# Nanobody substitutions against a nuclear transport factor 2 family protein

The target is a nuclear transport factor 2 family protein from Arthrobacter, or possibly one domain of it. The site is formed mostly by strands, with a few loop residues alongside.

Target sequence: MIALTEPAGCGNAPRQLVIRDLVLALAEVDGPRLRELLDEEVRWDLAGAGMIEGISQLTGRLSGQGDVAAIELASILTHGREGSADGVLAFRNGRRQAFCHVLRFASTVKTAKVTEMRSYLVDLPG

Starting nanobody (VHH): QVQLVESGGGLVQAGGSLRLSCAASGSTISDHVPGWYRQAPGKQRELVAAISSGGDTNYADSVKGRFTLSRDNAKNTVYLQMNSLKPEDTAVYYCNVLSHSDYWGQGTQVTVSS

The predicted pose of the binder on its target:
Amino acid sequence: MIALTEPAGCGNAPRQLVIRDLVLALAEVDGPRLRELLDEEVRWDLAGAGMIEGISQLTGRLSGQGDVAAIELASILTHGREGSADGVLAFRNGRRQAFCHVLRFASTVKTAKVTEMRSYLVDLPG
Amino acid sequence: QVQLVESGGGLVQAGGSLRLSCAASGSTISDHVPGWYRQAPGKQRELVAAISSGGDTNYADSVKGRFTLSRDNAKNTVYLQMNSLKPEDTAVYYCNVLSHSDYWGQGTQVTVSS
């Protein structure tokens, strides 16, 4: 089980809860949950690595990162069809990574899936 | 800024117990994910245990059932209770939070003799 701390007030914003759940699903590489949250043909712009298209390619890329043990979310923001989350991951082997994901939903409808995600991943020293 | 002070290490025989403490100042530890890490000679530092604000824990497989991480928010402190210690638990133990990840203190040495 990943030990996750969310930002204060996250539970009061339904779209922020969706974004928290997406961050967790990405860290777990939870295919079924990702298919509930991401469009089948999601476009993932991973800075420095290029464009990744579709859930199968996305999960393939995530599977090589190693086991995530903990997540400290710093902020989750939403505006219209857009949202973002930033924080730090800790891996089982002690490696840590700062992240920022910028997301675009298909619409403002509460059940809309994410169609675009732009990510910045930074390995931390130590 | 967050400051973290580790204590409680020592020399103990296999099968014994130790309790490590991590006292935090400069920030509220419940806003973070505090954790214990360890590094044995010639090995990479590994995450031993972490605890979220909601109380969810994550343990390395090698310590599950033997180590218990707990938090006392009133004292701004986390504890690692280490039971049934084995020689392979010998390491320097470090406390840190994820957001303060670019700084490591001196740690506290745990040595388990056979």
């Amino acid at each position: 089980m990943i030990a996750l701390t969310e930002p204060a007030g996250c539970g009061n914003a339904p779209r922020q809860l969706v974004i928290r759940d997406l961050v967790l699903a990405l860290a777990e590489v939870d295919g079924p949950r990702l298919r509930e949250l991401l469009d089948e043909e999601v476009r993932w712009d991973l800075a420095g690595a290029g464009m990744i298209e579709g859930i199968s390619q996305l999960t393939g890329r995530l599977s090589g990162q190693g086991d995530v043990a903990a997540i400290e979310l710093a902020s989750i923001l939403t505006h219209g069809r857009e949202g973002s989350a930033d924080g730090v991951l800790a891996f089982r082997n002690g490696r840590r990574q700062a992240f920022c994901h910028v997301l675009r939903f298909a619409s403002t409808v509460k059940t809309a899936k994410v169609t675009e995600m732009r990510s910045y991943l930074v390995d931390l020293p130590g | 800024q967050v400051q973290l002070v580790e204590s409680g290490g020592g020399l103990v025989q296999a099968g014994g117990s130790l309790r490590l403490s991590c006292a935090a100042s400069g920030s509220t530890i419940s806003d973070h994910v505090p954790g214990w890490y360890r590094q044995a000679p010639g090995k990479q530092r590994e995450l031993v245990a972490a605890i979220s604000s909601g109380g969810d824990t994550n343990y390395a497989d090698s310590v599950k059932g033997r180590f218990t991480l707990s938090r006392d928010n009133a004292k701004n402190t986390v504890y690692l209770q280490m039971n049934s210690l084995k020689p392979e638990d010998t390491a320097v133990y470090y406390c840190n939070v994820l957001s303060h990840s670019d700084y490591w203190g001196q740690g506290t040495q745990v040595t388990v003799s056979s």

Every structure and outcome here is computed, and no binding has been measured. Numbering is sequential along each chain and follows no antibody scheme.

Initially, the binder's CDR1 loop meets target Thr5 and Glu72, while CDR2 lies along the target's first few residues. CDR3 covers target Ala70 to Glu72 and Val88 to Ala90, and the framework reaches target Arg92 and Arg96. Each design makes one substitution in the running best, beginning with this nanobody.

1. With threonine in place of Ser52 in CDR2, the predicted interface is worse than that of the running best. Both residues rest against target Ala3 and Leu4, but binder His32, Val33 and Ser53 each lose a contact with target Thr5. The added methyl group may nudge the loops out of position.

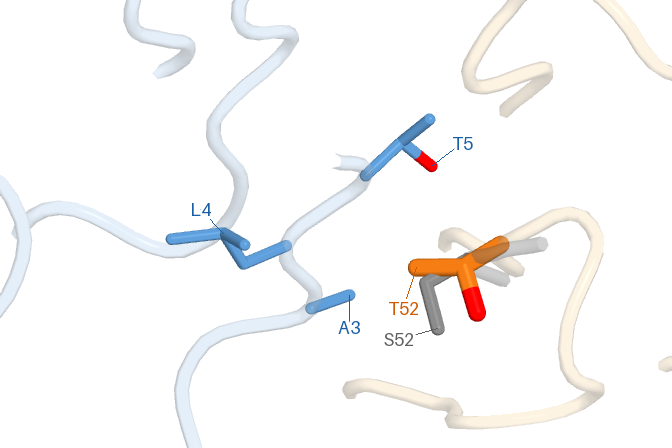
Threonine (orange) in place of Ser52 (gray), with target Ala3, Leu4 and Thr5 (blue). Dashes in these pictures mark polar contacts in a single prediction; a bond that most other predictions lack is treated as absent in the text.

2. Leucine in place of Ser101 in CDR3 weakens predicted affinity. It keeps the backbone hydrogen bond to target Arg96 and reaches target Leu124, while binder Leu98 gains a bond to target Glu72. However, framework Leu47 and Ala60 lose contacts with target Arg92, which may outweigh those gains.

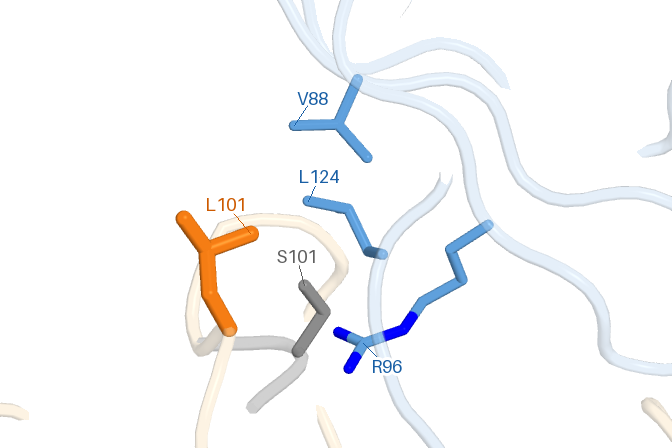
Leucine in place of Ser101, with target Val88, Arg96 and Leu124.

3. Against the running best, the design with tyrosine in place of Ile51 in CDR2 loses heavily on predicted affinity. Isoleucine only grazes target Ala3, yet the variant has no reliably modelled binding position. Ile51 may support the loop from within, where a bulky ring could fit poorly.

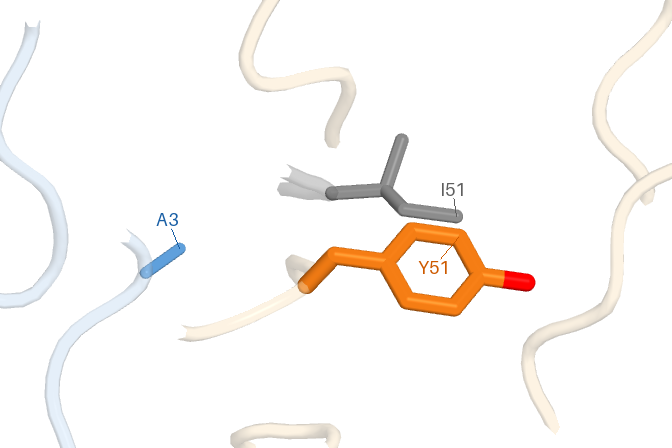
Tyrosine in place of Ile51, with target Ala3.

4. With tyrosine in place of Ser101, the binder is predicted to bind more strongly than the running best. Serine offers a backbone hydrogen bond to target Arg96, whereas tyrosine lies against target Val88 and Leu124. Its broad ring plausibly spans this nonpolar patch better than leucine, which reaches only Leu124. Although contacts with target Leu89 and Arg92 drop away elsewhere, Tyr101 is carried forward.

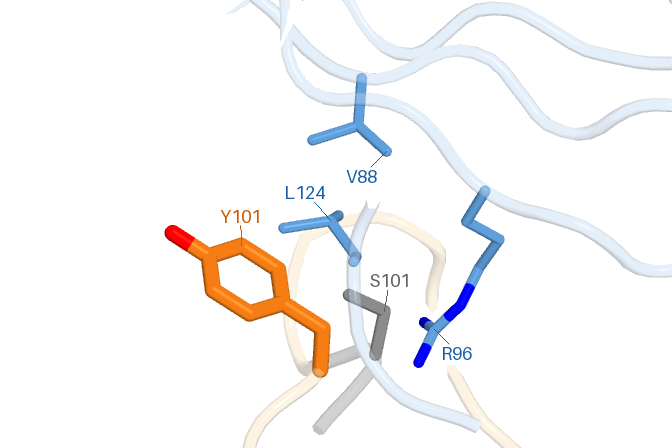
Tyrosine in place of Ser101, with target Val88, Arg96 and Leu124.

5. The binder with serine in place of Ile51 is expected to bind less avidly than the running best. Either residue scarcely meets target Ala3. Binder Leu98 regains target Leu89, but binder His32 loses its backbone bond to target Thr5. A small polar side chain may leave the loops less well supported.

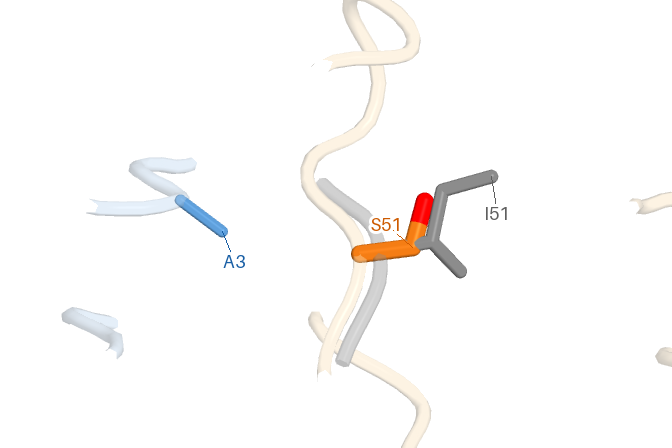
Serine in place of Ile51, with target Ala3.

6. Once glutamate is put in place of Ile51, the predicted interaction is severely undermined, and no dependable complex emerges. Isoleucine's marginal contact with target Ala3 cannot explain this. Since aromatic, small polar and charged replacements all fare worse, its likely job is hydrophobic packing within the nanobody.

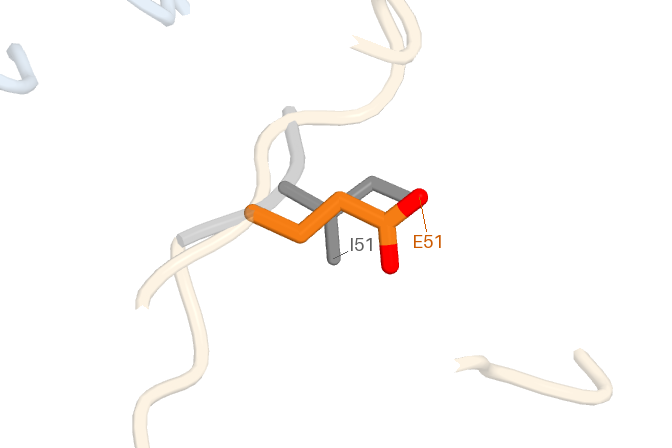
Glutamate in place of binder Ile51.

7. With valine in place of Ser52, the predicted interface is far worse than that of the running best. Serine fits against target Ala3 and Leu4, whereas the variant cannot be placed with confidence. Valine and threonine both branch close to the backbone, suggesting that space is tight, and valine also lacks the hydroxyl.

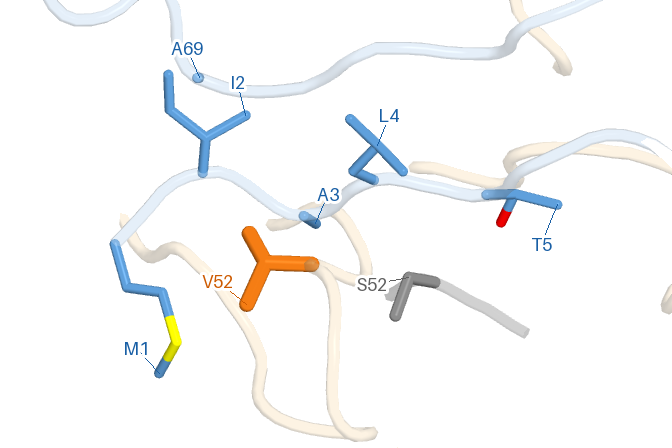
Valine in place of Ser52, laid onto the earlier design's pose, with target Met1 to Thr5 and Ala69.

8. Isoleucine in place of Tyr101 weakens predicted affinity. It still touches target Leu124 and makes a backbone hydrogen bond to target Arg96, but gives up target Val88. As with leucine, hydrophobicity alone seems not to reproduce what the ring offers.

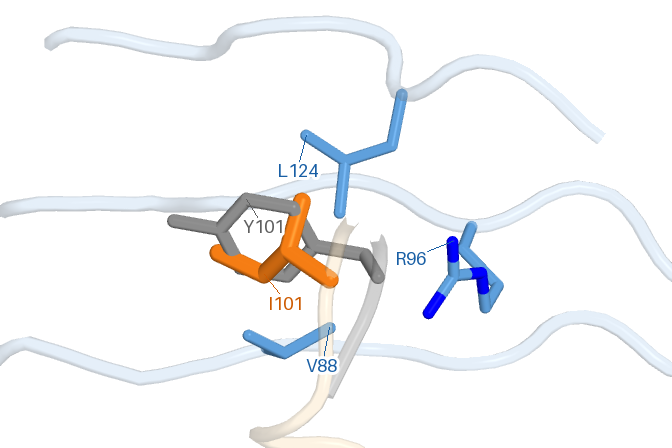
Isoleucine in place of Tyr101, with target Val88, Arg96 and Leu124.

9. Against the running best, the design with leucine in place of Asn58 in CDR2 loses by a wide margin on predicted affinity. Asparagine hydrogen-bonds to target Arg92 and to the target backbone at Met1 and Ala69. Leucine is similar in size but keeps only the packing against Ala69, so the polar amide probably matters. Binder contacts with target Leu4 and Thr5 also thin out, and gains elsewhere do not compensate.

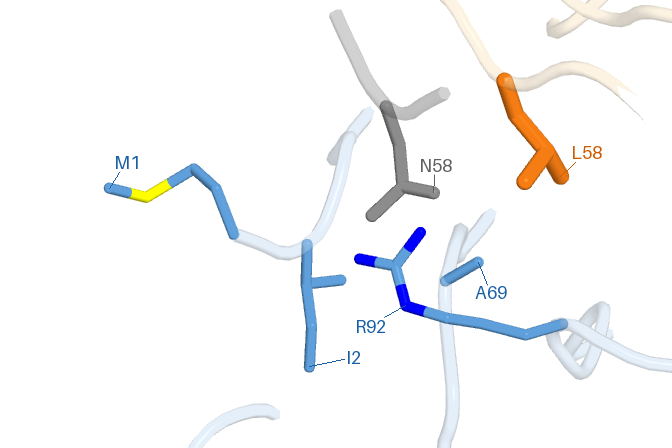
Leucine in place of Asn58, with target Met1, Ile2, Ala69 and Arg92.

10. With alanine in place of Val33 in CDR1, the binder is predicted to bind much more weakly than the running best. Alanine retains the backbone bond and packing with target Glu72 but no longer reaches target Thr5, and binder His32 loses its bond to Thr5 too. Valine's two methyl groups seem to fill the space between these target residues.

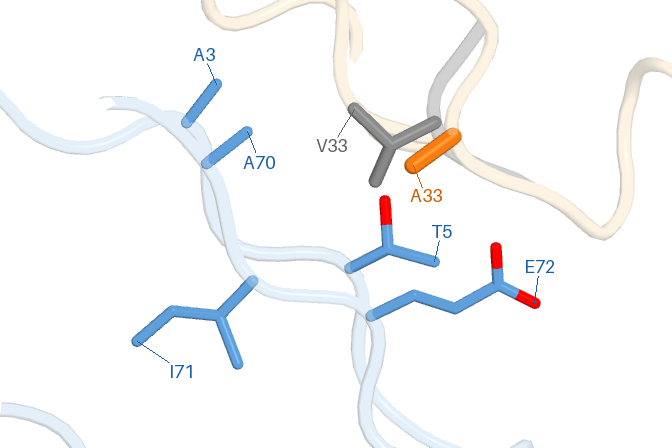
Alanine in place of Val33, with target Ala3, Thr5 and Ala70 to Glu72.

11. The binder with lysine in place of Leu98 in CDR3 is expected to bind far less avidly than the running best. Leucine nestles among target Ala70, Ile71, Glu72, Val88 and Ala90, while the variant finds no convincing binding position. Burying a charge on this largely nonpolar surface is probably costly, even with Glu72 nearby.

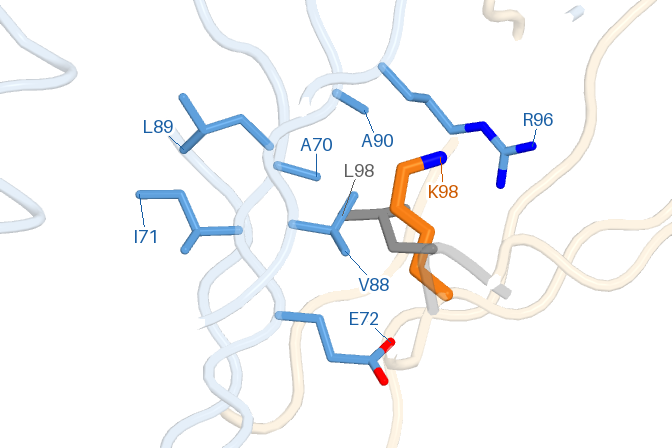
Lysine in place of Leu98, laid onto the earlier design's pose, with target Ala70 to Glu72 and Val88 to Ala90.

12. Once alanine is put in place of Ser53 in CDR2, the predicted interaction is strengthened. Both residues touch target Thr5 and bond to it through their backbone, so the hydroxyl appears dispensable. The gains lie in the framework, where Tyr37 meets target Gly94, and Leu47 and Ala60 add contacts with target Arg92. The whole binder may sit slightly differently, though the local contacts do not show why. Ala53 joins Tyr101 in the running best.

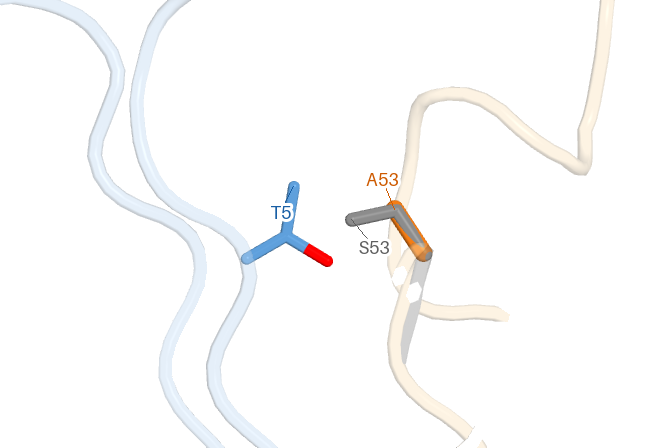
Alanine in place of Ser53, with target Thr5.

13. With histidine in place of Leu98, the predicted interface is far worse than that of the running best. Leucine bridges the target strands bearing Ala70 and Ala90, whereas histidine yields no trustworthy model of the complex. Like lysine, this polar ring seems ill suited to the hydrophobic patch.

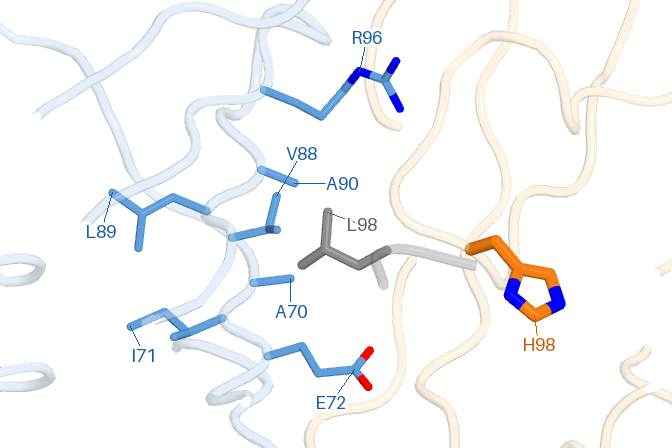
Histidine in place of Leu98, laid onto the earlier design's pose, with target Ala70 to Glu72 and Val88 to Ala90.

14. Asparagine in place of Asp31 in CDR1 leaves predicted affinity about as it is. Both residues merely brush target Thr5 and Glu72, so the charge here appears to matter little. Binder His32 loses its backbone bond to Thr5 without evident cost, a caution against blaming that bond alone elsewhere. Asp31 stays.

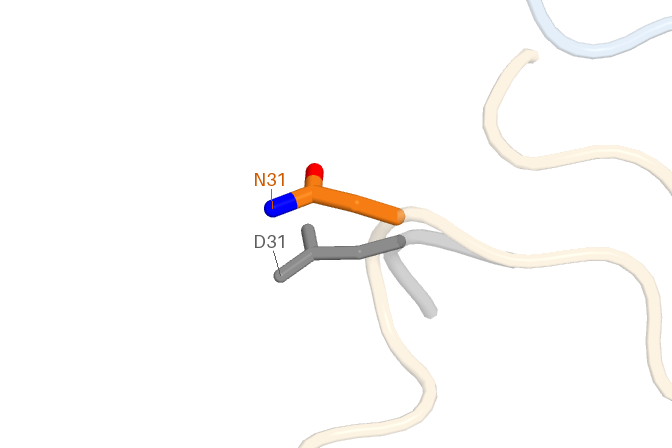
Asparagine in place of binder Asp31.

15. Against the running best, the design with leucine in place of His32 in CDR1 loses on predicted affinity. The backbone bond to target Thr5 survives, but histidine's hydrogen bond and packing with target Glu72 disappear. That carboxylate probably favors a hydrogen-bond donor, which leucine's side chain lacks.

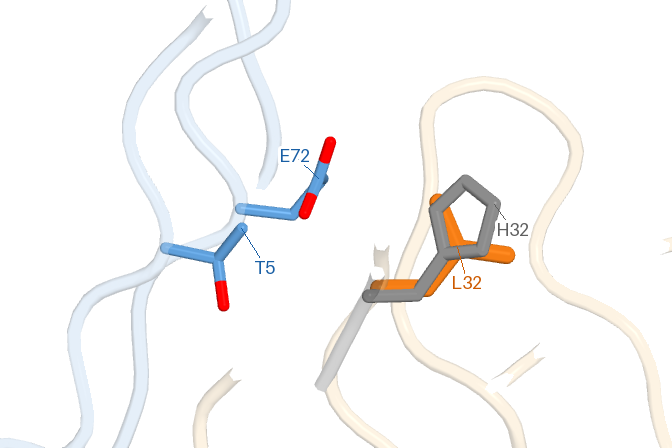
Leucine in place of His32, with target Thr5 and Glu72.

16. With histidine in place of Tyr101, the binder is predicted to bind about as strongly as the running best. Tyrosine covers target Val88 and Leu124 and by now also has a backbone bond to target Arg96, whereas histidine only skims Arg96. Neighboring binder His100 picks up target Gly87 and Val88, which may compensate. Tyr101 stays.

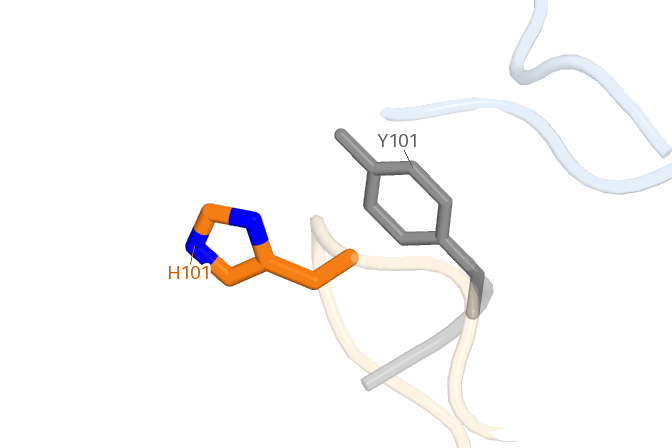
Histidine in place of Tyr101, with the old binder laid onto the new pose.

17. The binder with tyrosine in place of Ala53 is expected to bind far less avidly than the running best. Its contacts with target Thr5 persist, so they do not explain the drop. Farther away, binder Tyr59 and Ala60 let go of target Arg92, suggesting that the large ring shifts how the binder sits.

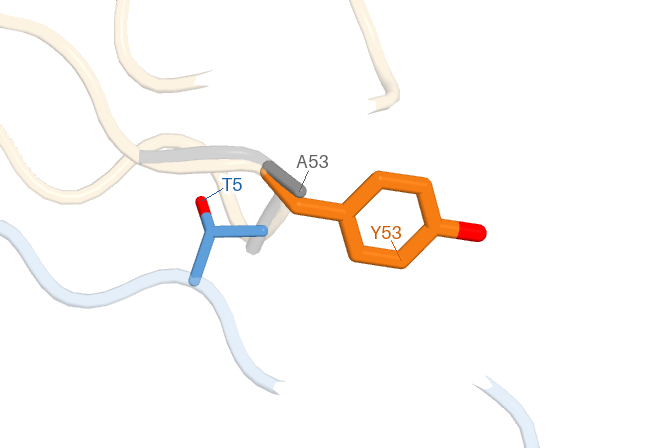
Tyrosine in place of Ala53, with target Thr5.

18. Once arginine is put in place of Asn58, the predicted interaction is greatly undermined. Arginine still bonds to the backbone of target Met1 and leans against that residue, but loses target Ala69 and Arg92. Binder Leu47 and Tyr59 also lose their bonds to Arg92, which a long, positive side chain may crowd or repel.

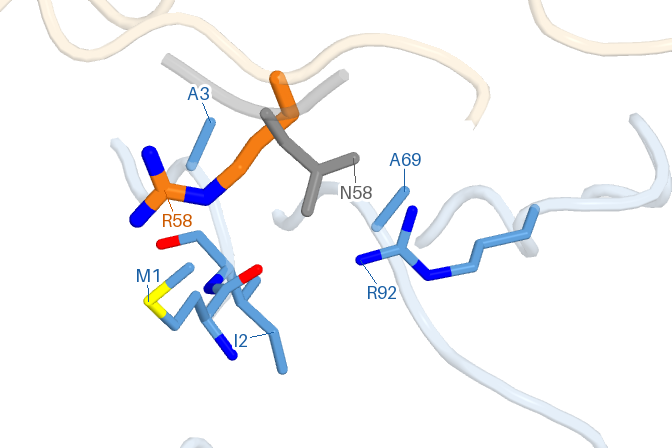
Arginine in place of Asn58, with target Met1 to Ala3, Ala69 and Arg92.

19. With isoleucine in place of Ala50 in CDR2, the predicted interface is worse than that of the running best. Alanine hardly reaches target Ala3 and Ala70, while isoleucine settles against Ala70. However, binder Leu47 trades its hydrogen bonds to target Arg92 for simple packing, and binder Ala60 loses Arg92. The added bulk may disturb the framework's fit.

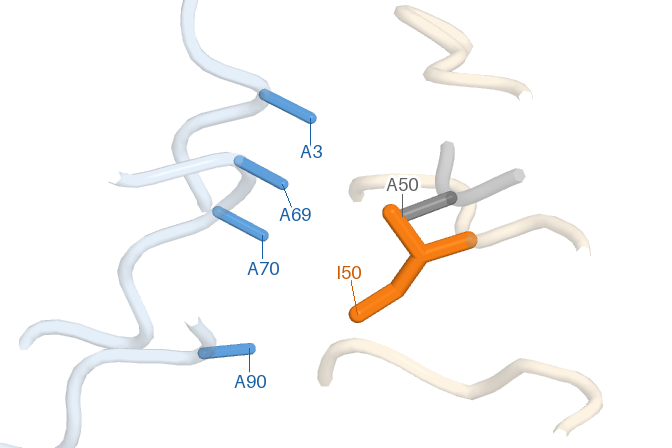
Isoleucine in place of Ala50, with target Ala3, Ala69, Ala70 and Ala90.

The best design overall is design 12, with alanine in place of Ser53 and tyrosine in place of Ser101. It is predicted to bind far better than the starting nanobody, and its interface is modelled with confidence.

Final sequence: QVQLVESGGGLVQAGGSLRLSCAASGSTISDHVPGWYRQAPGKQRELVAAISAGGDTNYADSVKGRFTLSRDNAKNTVYLQMNSLKPEDTAVYYCNVLSHYDYWGQGTQVTVSS

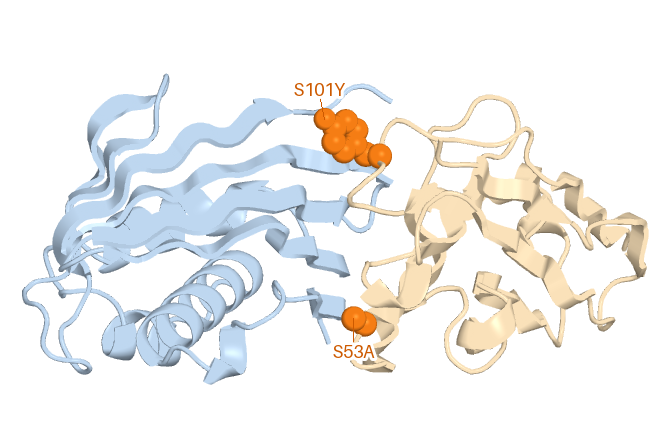
The final complex, with the target pale blue, the binder pale orange and the substituted Ala53 and Tyr101 side chains as orange spheres.

For this target, the predictions favor hydrophobic packing bordered by well-matched hydrogen bonds. Binder Leu98 covers the target strands around Ala70 and Ala90, and binder Val33 fits against target Thr5 and Glu72. Binder His32 gives Glu72 a polar partner, while the neutral amide of binder Asn58 links the target's Met1 backbone to its Arg92. At binder position 101 a ring is favored: tyrosine covers target Val88 and Leu124, and histidine does about as well with different contacts.

In CDR2, the predictions favor small side chains at Ala50, Ser52 and Ala53, with isoleucine kept at 51. They disfavor added bulk at those small positions, charged or polar residues at 98, a smaller residue at 33, leucine at 32, leucine or arginine at 58, and branched aliphatic residues at 101. They also suggest caution with any added local contact that costs the binder its backbone hydrogen bonds to target Arg92.